Q: The target is TVG0737684 protein from Thermoplasmatales, possibly a single domain of it: MINVKIETDWDKLLSDYENSKELNVEDIILLLLNYGKISGKTMMQKQVFLTVKEVFTNISALYHPDKYGPYSQLVSDIVVKLINDGKIIKFNRGEGHATYAITESGKEYINKVIKSKNINNEDLEKLRKNKYDWDEWDTKGILRYVYRNYPEYATKTKVPELKWE

The starting minibinder is: SIDLSGISENDLKALLVTVFEAEDIVFDEMEEVMKMASEADDGDGDDADALMEIYKQLFKMGIRLEKLQNAVREELRKKREEREEREEQ

Co-folded model of the target and the binder:
Amino acid sequence: MINVKIETDWDKLLSDYENSKELNVEDIILLLLNYGKISGKTMMQKQVFLTVKEVFTNISALYHPDKYGPYSQLVSDIVVKLINDGKIIKFNRGEGHATYAITESGKEYINKVIKSKNINNEDLEKLRKNKYDWDEWDTKGILRYVYRNYPEYATKTKVPELKWE
Amino acid sequence: SIDLSGISENDLKALLVTVFEAEDIVFDEMEEVMKMASEADDGDGDDADALMEIYKQLFKMGIRLEKLQNAVREELRKKREEREEREEQ
């Protein structure tokens, strides 16, 4: 009996589809973390969501409605890949939520990507400014923004009260 | 780059709903196919490979639909800004 192990190989799926000159989800995560750490899985998911909806709108991350707003399994899997590759680290500061930060290896990689993909400085500055605002919000605040501006993604929410606050 | 400028604001809103519903269907199918592929992995590797090929096609469709959703949202923002400017004058 052949025991075939099924794993999602995002590198192969993405490389067959993506233009090598365009940003991908891996690049987005590294760009965000290059501007500052992210505290919690929910904040990571929502910051990537808002990036592809408002800053780099030609990128798809396969978001769908879930219990706490838009969720992408692709994003979650790529975060794990980046940890395994040593480009980001995950650590806990005793608060029960993981914090994600870029490593020196990750910085070197994304700086090369910025040059090789000729990323528009205006878009990079827009991302930086938007991330500054997103970082100032707590999880409740970013969910409230997302539900008000992207109500289609709130249809399965366990916190429907955030649609109105 | 998709040119949606000739479509009315109301038709863009309707298109957004339709595109989002299509994405939801594709997502549900991707979940089902991945479940089937995982179950087939315990028996016949050829079945799992075939299901993973279907998953790849659904993935491509989902990518294209989400890019269309984003294009529709961008055109809606432009039309809303244009309408609000006229109403302020």
């Amino acid at each position: 009996m052949i025991n075939v192990k099924i794993e999602t190989d995002w590198d192969k799926l993405l490389s067959d589809y993506e233009n090598s000159k365009e940003l991908n989800v891996e690049d987005i995560i590294l760009l965000l973390l290059n501007y500052g750490k992210i505290s919690g899985k929910t904040m990571m998911q929502k910051q990537v969501f808002l990036t592809v909806k408002e800053v780099f709108t030609n990128i798809s991350a396969l978001y769908h409605p879930d219990k706490y707003g838009p969720y992408s399994q692709l994003v979650s899997d790529i975060v794990v890949k980046l940890i395994n590759d040593g480009k980001i680290i995950k650590f806990n500061r005793g608060e029960g939520h993981a914090t994600y930060a870029i490593t020196e290896s990750g910085k070197e990689y994304i700086n090369k990507v910025i040059k090789s993909k000729n990323i528009n400085n205006e878009d990079l500055e827009k991302l930086r400014k938007n991330k500054y605002d997103w970082d100032e919000w707590d999880t409740k605040g970013i969910l409230r923004y997302v539900y008000r501006n992207y109500p289609e993604y709130a249809t399965k929410t366990k916190v429907p009260e955030l649609k109105w606050e | 780059s998709i040119d949606l400028s000739g479509i009315s604001e109301n038709d863009l809103k309707a298109l957004l709903v339709t595109v989002f519903e299509a994405e939801d269907i594709v997502f549900d199918e991707m979940e089902e196919v991945m479940k089937m592929a995982s179950e087939a992995d315990d028996g016949d590797g050829d079945d799992a490979d075939a299901l993973m090929e279907i998953y790849k096609q659904l993935f491509k469709m989902g990518i294209r639909l989400e890019k269309l959703q984003n294009a529709v949202r961008e055109e809606l923002r432009k039309k809303r800004e244009e309408r609000e400017e006229r109403e302020e004058q």

A: Every structure and binding outcome here is computed, and none is measured.

Q: What does E74→Q, on the binder's second helix, do?

A: It gives a predicted gain. E74 has no lasting contact with the target, whereas Q74 rests against the target's loop residue T57. A neutral amide may be easier to settle there than a charged carboxylate. Meanwhile, the binder's K60 replaces I63 against the target's Y17. This mutant becomes the working design.

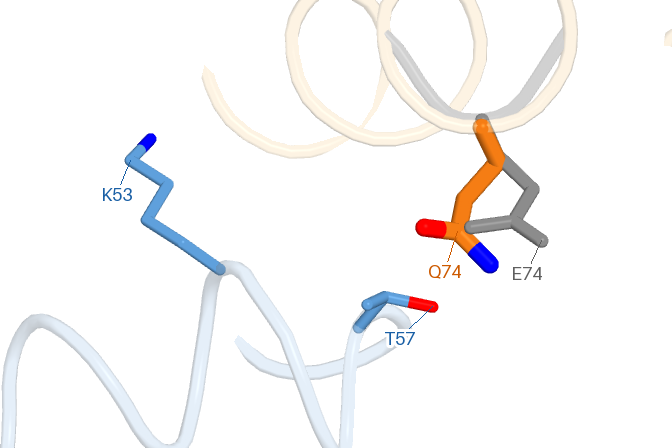
E74→Q beside the target's K53 and T57, with the old side chain gray, the new one orange and target residues blue. Throughout, dashed lines are the polar contacts of just the one model drawn; the text counts only contacts that most of the models share.

Q: What about F20→M and E23→R on the first helix, with K56→R on the second?

A: Predicted binding is much weaker, so the working design stays. The binder's F20 lies against the target's P65, E152 and Y153, but M20 keeps only E152, suggesting that a flexible chain replaces the ring poorly. R23 hydrogen-bonds to the target's Y63 backbone, where E23 only grazed Y153. R56 still touches the target's L13, but trades a salt bridge with D16 for one with D9 and approaches the positive K12. Although new polar contacts form elsewhere, the binder's E66 and Q69 both lose the target's K53. No single mutation can be blamed.

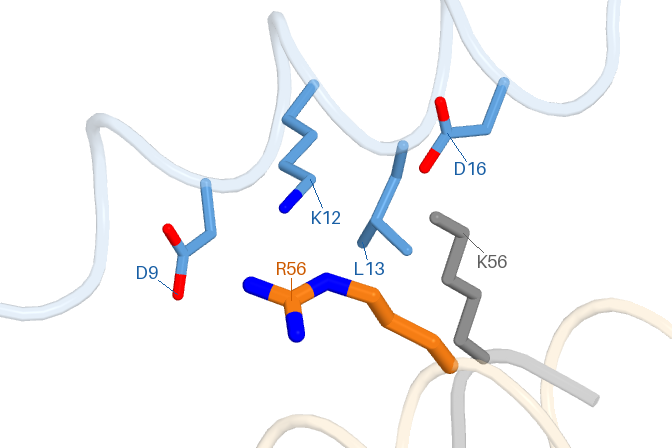
K56→R with the target's D9, K12, L13 and D16.

Q: How do F27→L and S38→T on the first helix fare, together with Q74→E?

A: They bring a large predicted loss and are dropped. No reliable binding arrangement emerges, so only the old contacts can be described: F27 against the target's H64, S38 hydrogen-bonded to N3, and Q74 against T57. Losing an aromatic partner for histidine may matter, but its effect cannot be separated from the others.

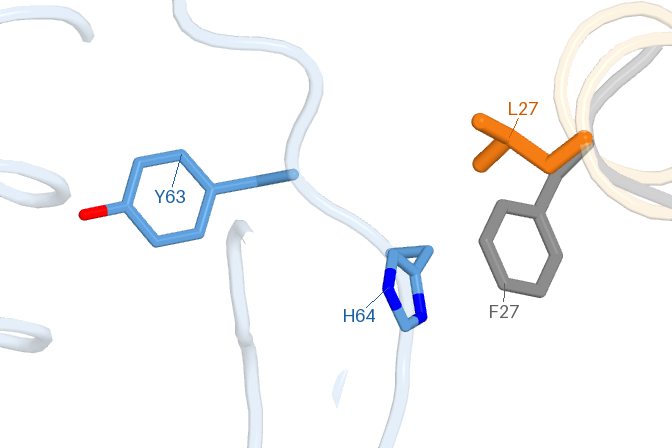
F27→L overlaid on the working design's pose, with the target's Y63 and H64.

Q: And D49→E, on the second helix?

A: Predicted binding is essentially unchanged, and D49 stays. Neither side chain holds a contact with the target, so lengthening the acid by one carbon apparently offers nothing.

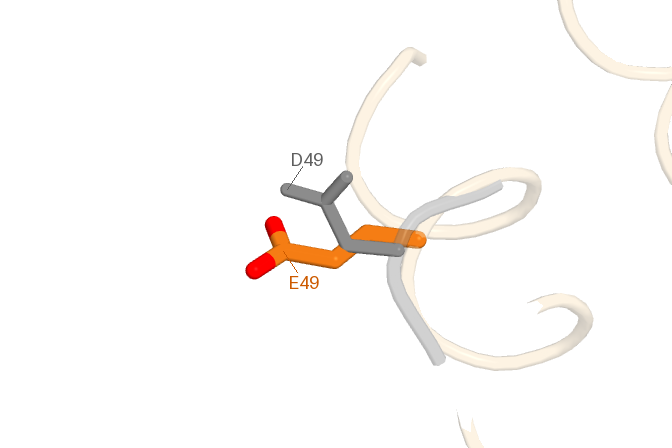
D49→E, with no target residue near enough to be drawn.

Q: What happens with Q69→D, further along that helix?

A: The result is a predicted loss, so Q69 stays. Glutamine hydrogen-bonds to both K53 and Y153 of the target. Aspartate forms a salt bridge with K53 but lets go of Y153, and the binder's E66 loses its own bridge to K53. The shorter side chain probably cannot span both partners.

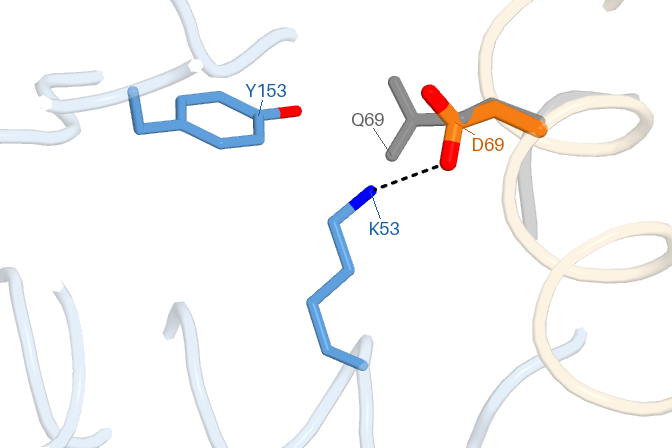
Q69→D with the target's K53 and Y153.

Q: What does K67→M do on the same helix?

A: It makes no real difference to predicted binding and is not kept. K67 lies against the target's S60, while M67 touches N58 in the same loop. Elsewhere, the binder's Y55 meets W10 and its D49 pairs with K5, but D49 also nears the negative D9, and K60 leaves Y17. These exchanges seem to cancel.

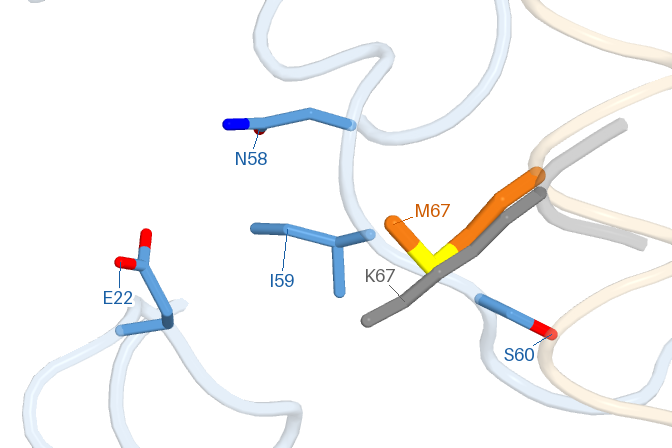
K67→M with the target's E22, N58, I59 and S60.

Q: What about I63→S, N70→Y and R77→E, all on the second helix?

A: Predicted binding is weaker, and the mutant is set aside. The binder sits differently, with none of the new residues keeping hold of the target. Previously, I63 lay against the target's S60 and L62, and R77 hydrogen-bonded to Y150 and the K53 backbone. N70 bonded to K53 and the backbone of V52, T57 and I59. A bulky tyrosine is unlikely to reproduce that network, and glutamate cannot donate hydrogen bonds as arginine does, though neither mutation is isolated.

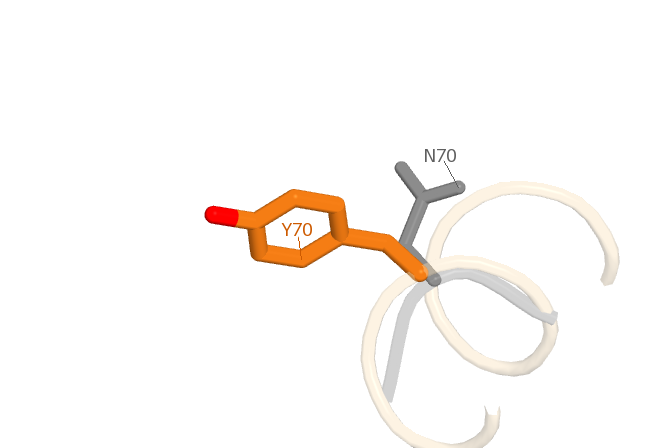
N70→Y with the earlier binder overlaid on the mutant's pose and no target residue close enough to show.

Q: How do Y55→L, K60→R and E66→N on that helix turn out?

A: The predicted loss is large, and none is kept. The mutant has no dependable modelled placement. In the working design, Y55 and K60 touch the target's L13 and Y17, respectively. E66 forms a salt bridge with K53 and hydrogen-bonds to S60 and the backbone of A61, L62 and Y63. A shorter, neutral asparagine would plausibly disrupt this anchor, but the other mutations may contribute.

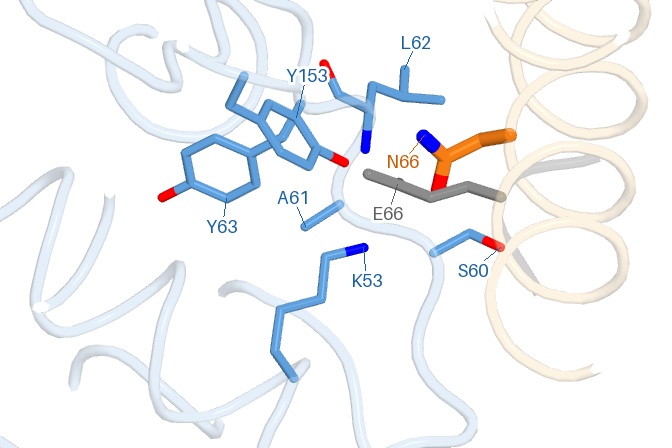
E66→N with the target's K53, S60, A61, L62, Y63 and Y153.

Q: What follows from D24→M and D42→E on the first helix, with Q69→E on the second?

A: Predicted binding is stronger, and this becomes the working design. D24 had no persistent partner, whereas M24 lays its nonpolar chain against the target's H64 and P65. E69 forms a salt bridge with K53 while hydrogen-bonding to Y153 and resting against it. Glutamate thus seems to combine aspartate's charge with glutamine's reach. Position 42 stays out of contact, while the binder's D41 picks up N3 and K60 leaves Y17. Positions 24 and 69 offer plausible explanations, but the gain belongs to the set.

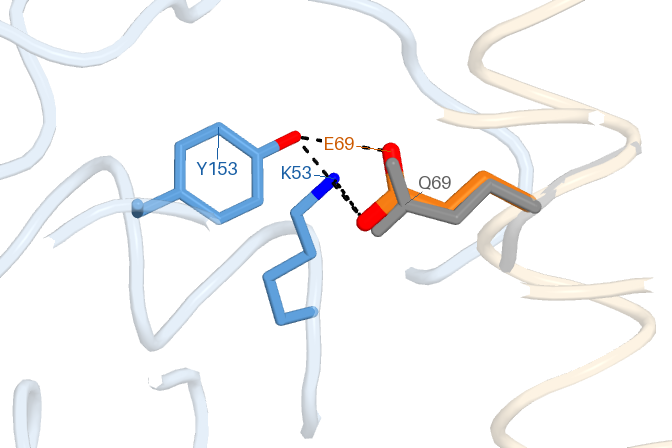
Q69→E with the target's K53 and Y153.

Q: What does V26→S, on the first helix, do?

A: It causes a large predicted loss, so V26 stays. No trustworthy complex emerges, yet V26 had no stable target contact, so the contacts do not explain this. Valine may support the binder's own fold in a way that small, polar serine cannot.

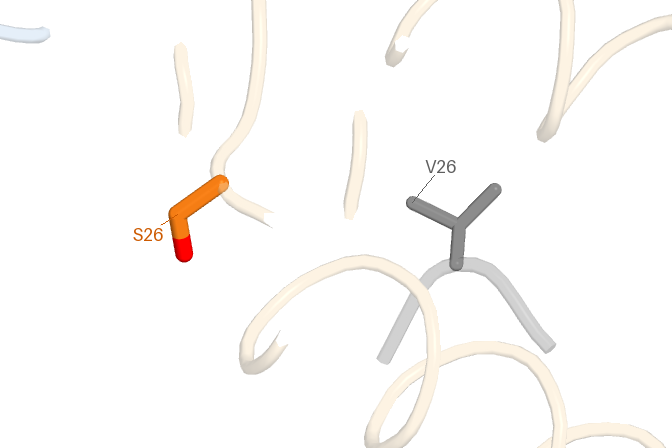
V26→S overlaid on the working design's pose, with no target residue near enough to be drawn.

Q: And D49→E, F59→Y and I63→S, on the second helix?

A: Together they give a predicted loss and are not kept. Position 49 again makes no contact. F59 nestles against the target's W10, L13 and L62, while Y59 exchanges W10 for Y17. S63 hydrogen-bonds to S60 but gives up isoleucine's packing with Y17 and L62. The binder's D41 switches from N3 to a salt bridge with K5, and E66 loses its K53 bridge and its packing with L62. This largely hydrophobic patch probably prefers nonpolar partners.

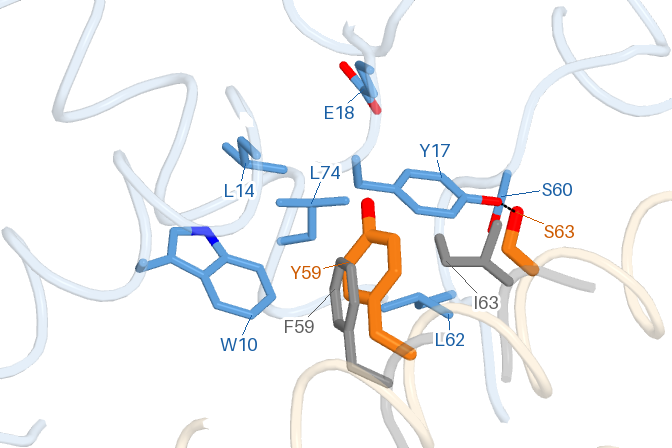
F59→Y and I63→S with the target's W10, L14, Y17, E18, S60, L62 and L74.

Q: What about F20→L, E23→Q and F27→V, on the first helix?

A: Predicted binding is far weaker, and the working design stands. L20 keeps the target's E152 and Y153 but loses P65, as methionine did. Q23 merely brushes L62 and Y63, rather than Y153. V27 still touches H64, but the binder's M24 no longer does, and N70 loses its bond to the V52 backbone. Removing both rings may leave the target's H64 and P65 poorly covered, though neither is tested alone.

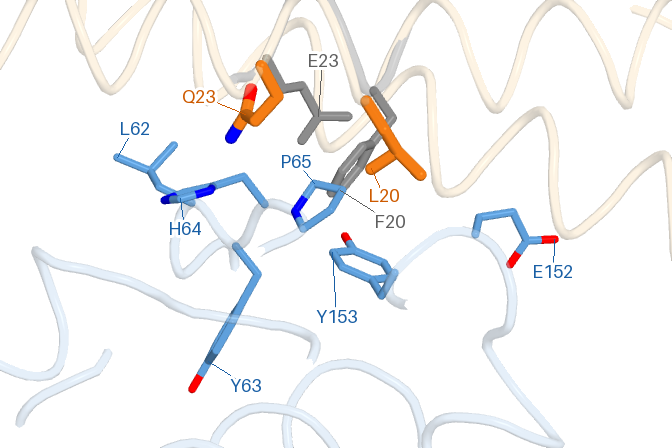
F20→L and E23→Q with the earlier binder overlaid on the mutant's pose, beside the target's L62, Y63, H64, P65, E152 and Y153.

Q: How do F27→S and S38→Q on the first helix fare with N70→S on the second?

A: A large predicted loss rules them out. No convincing pose remains from which to read new contacts. S38 only skimmed the target's I6, but F27 covered H64 and N70 bonded to the backbone of V52, T57 and I59. Serine may be too small for either of those two jobs.

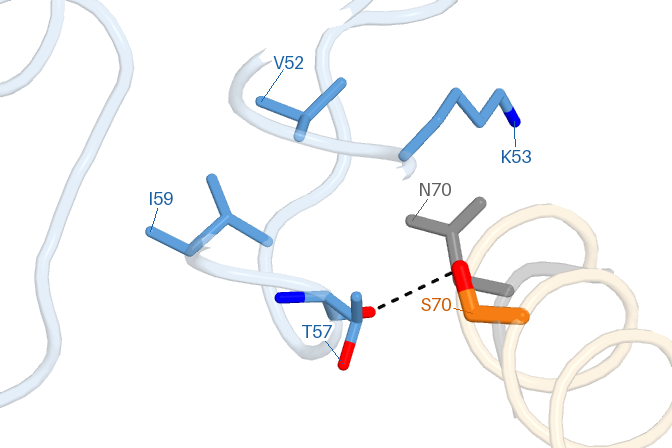
N70→S with the target's V52, K53, T57 and I59.

Q: What happens with M52→L, on the second helix?

A: Predicted binding holds about level, and M52 stays. Leucine touches the target's I6, where methionine has no consistent contact in the working design, but the binder's Y55 loses L13. One hydrophobic contact appears to offset the other.

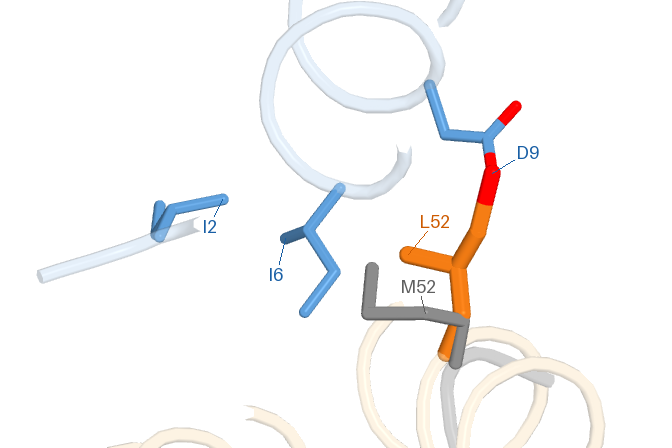
M52→L with the target's I2, I6 and D9.

Q: And K56→E, F59→W and E66→R, on the same helix?

A: They produce a large predicted loss and are discarded. The mutant cannot be placed reliably on the target. K56 had touched the target's L13, and F59 fitted against W10, L13 and L62, where tryptophan may be too bulky. R66 would put a positive charge where glutamate paired with K53 and bonded to the loop backbone. Any of these could contribute.

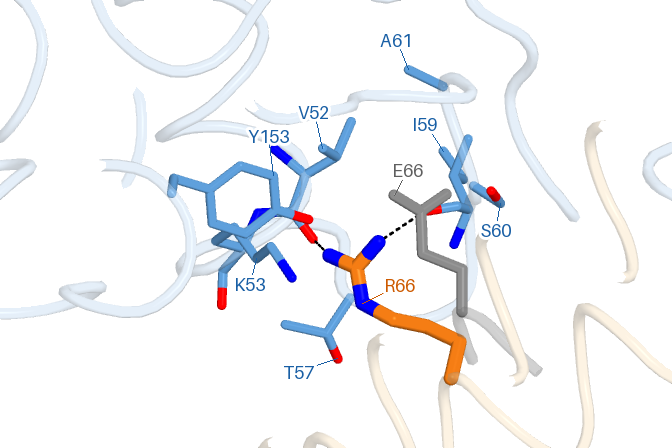
E66→R with the target's V52, K53, T57, I59, S60, A61 and Y153.

Q: Which design is best overall?

A: The working design carrying D24→M, D42→E, Q69→E and E74→Q. Its predicted binding is much stronger than the start's, and its interface is confidently modelled.

Its sequence is: SIDLSGISENDLKALLVTVFEAEMIVFDEMEEVMKMASEADEGDGDDADALMEIYKQLFKMGIRLEKLENAVRQELRKKREEREEREEQ

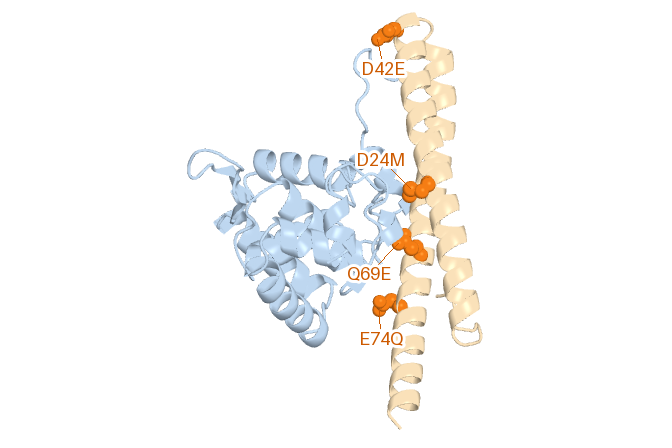
The final complex, with the target pale blue, the binder pale orange and side chains that differ from the start as orange spheres.

Q: What does this target want from a binder?

A: The predictions favor a polar network on the second helix, flanked by nonpolar contacts. The binder's E66 and N70 engage the target's K53 and nearby backbone, and R77 donates hydrogen bonds to Y150 and the K53 backbone. Position 69 suits a side chain long enough to reach both K53 and Y153, and neutral Q74 suits T57.

The favored nonpolar residues are F59 and I63 against the target's W10, L13, Y17 and L62, and F20, M24 and F27 around H64, P65 and Y153. Much of this evidence comes from combined mutations, so individual preferences remain inferences.

The predictions argue against shortening position 69 to aspartate or putting serine at 26. More tentatively, they disfavor removing the rings at 20 and 27, making 59 and 63 more polar, or replacing E66 and N70. The substitutions tried at 49, 52 and 67 offer no predicted advantage.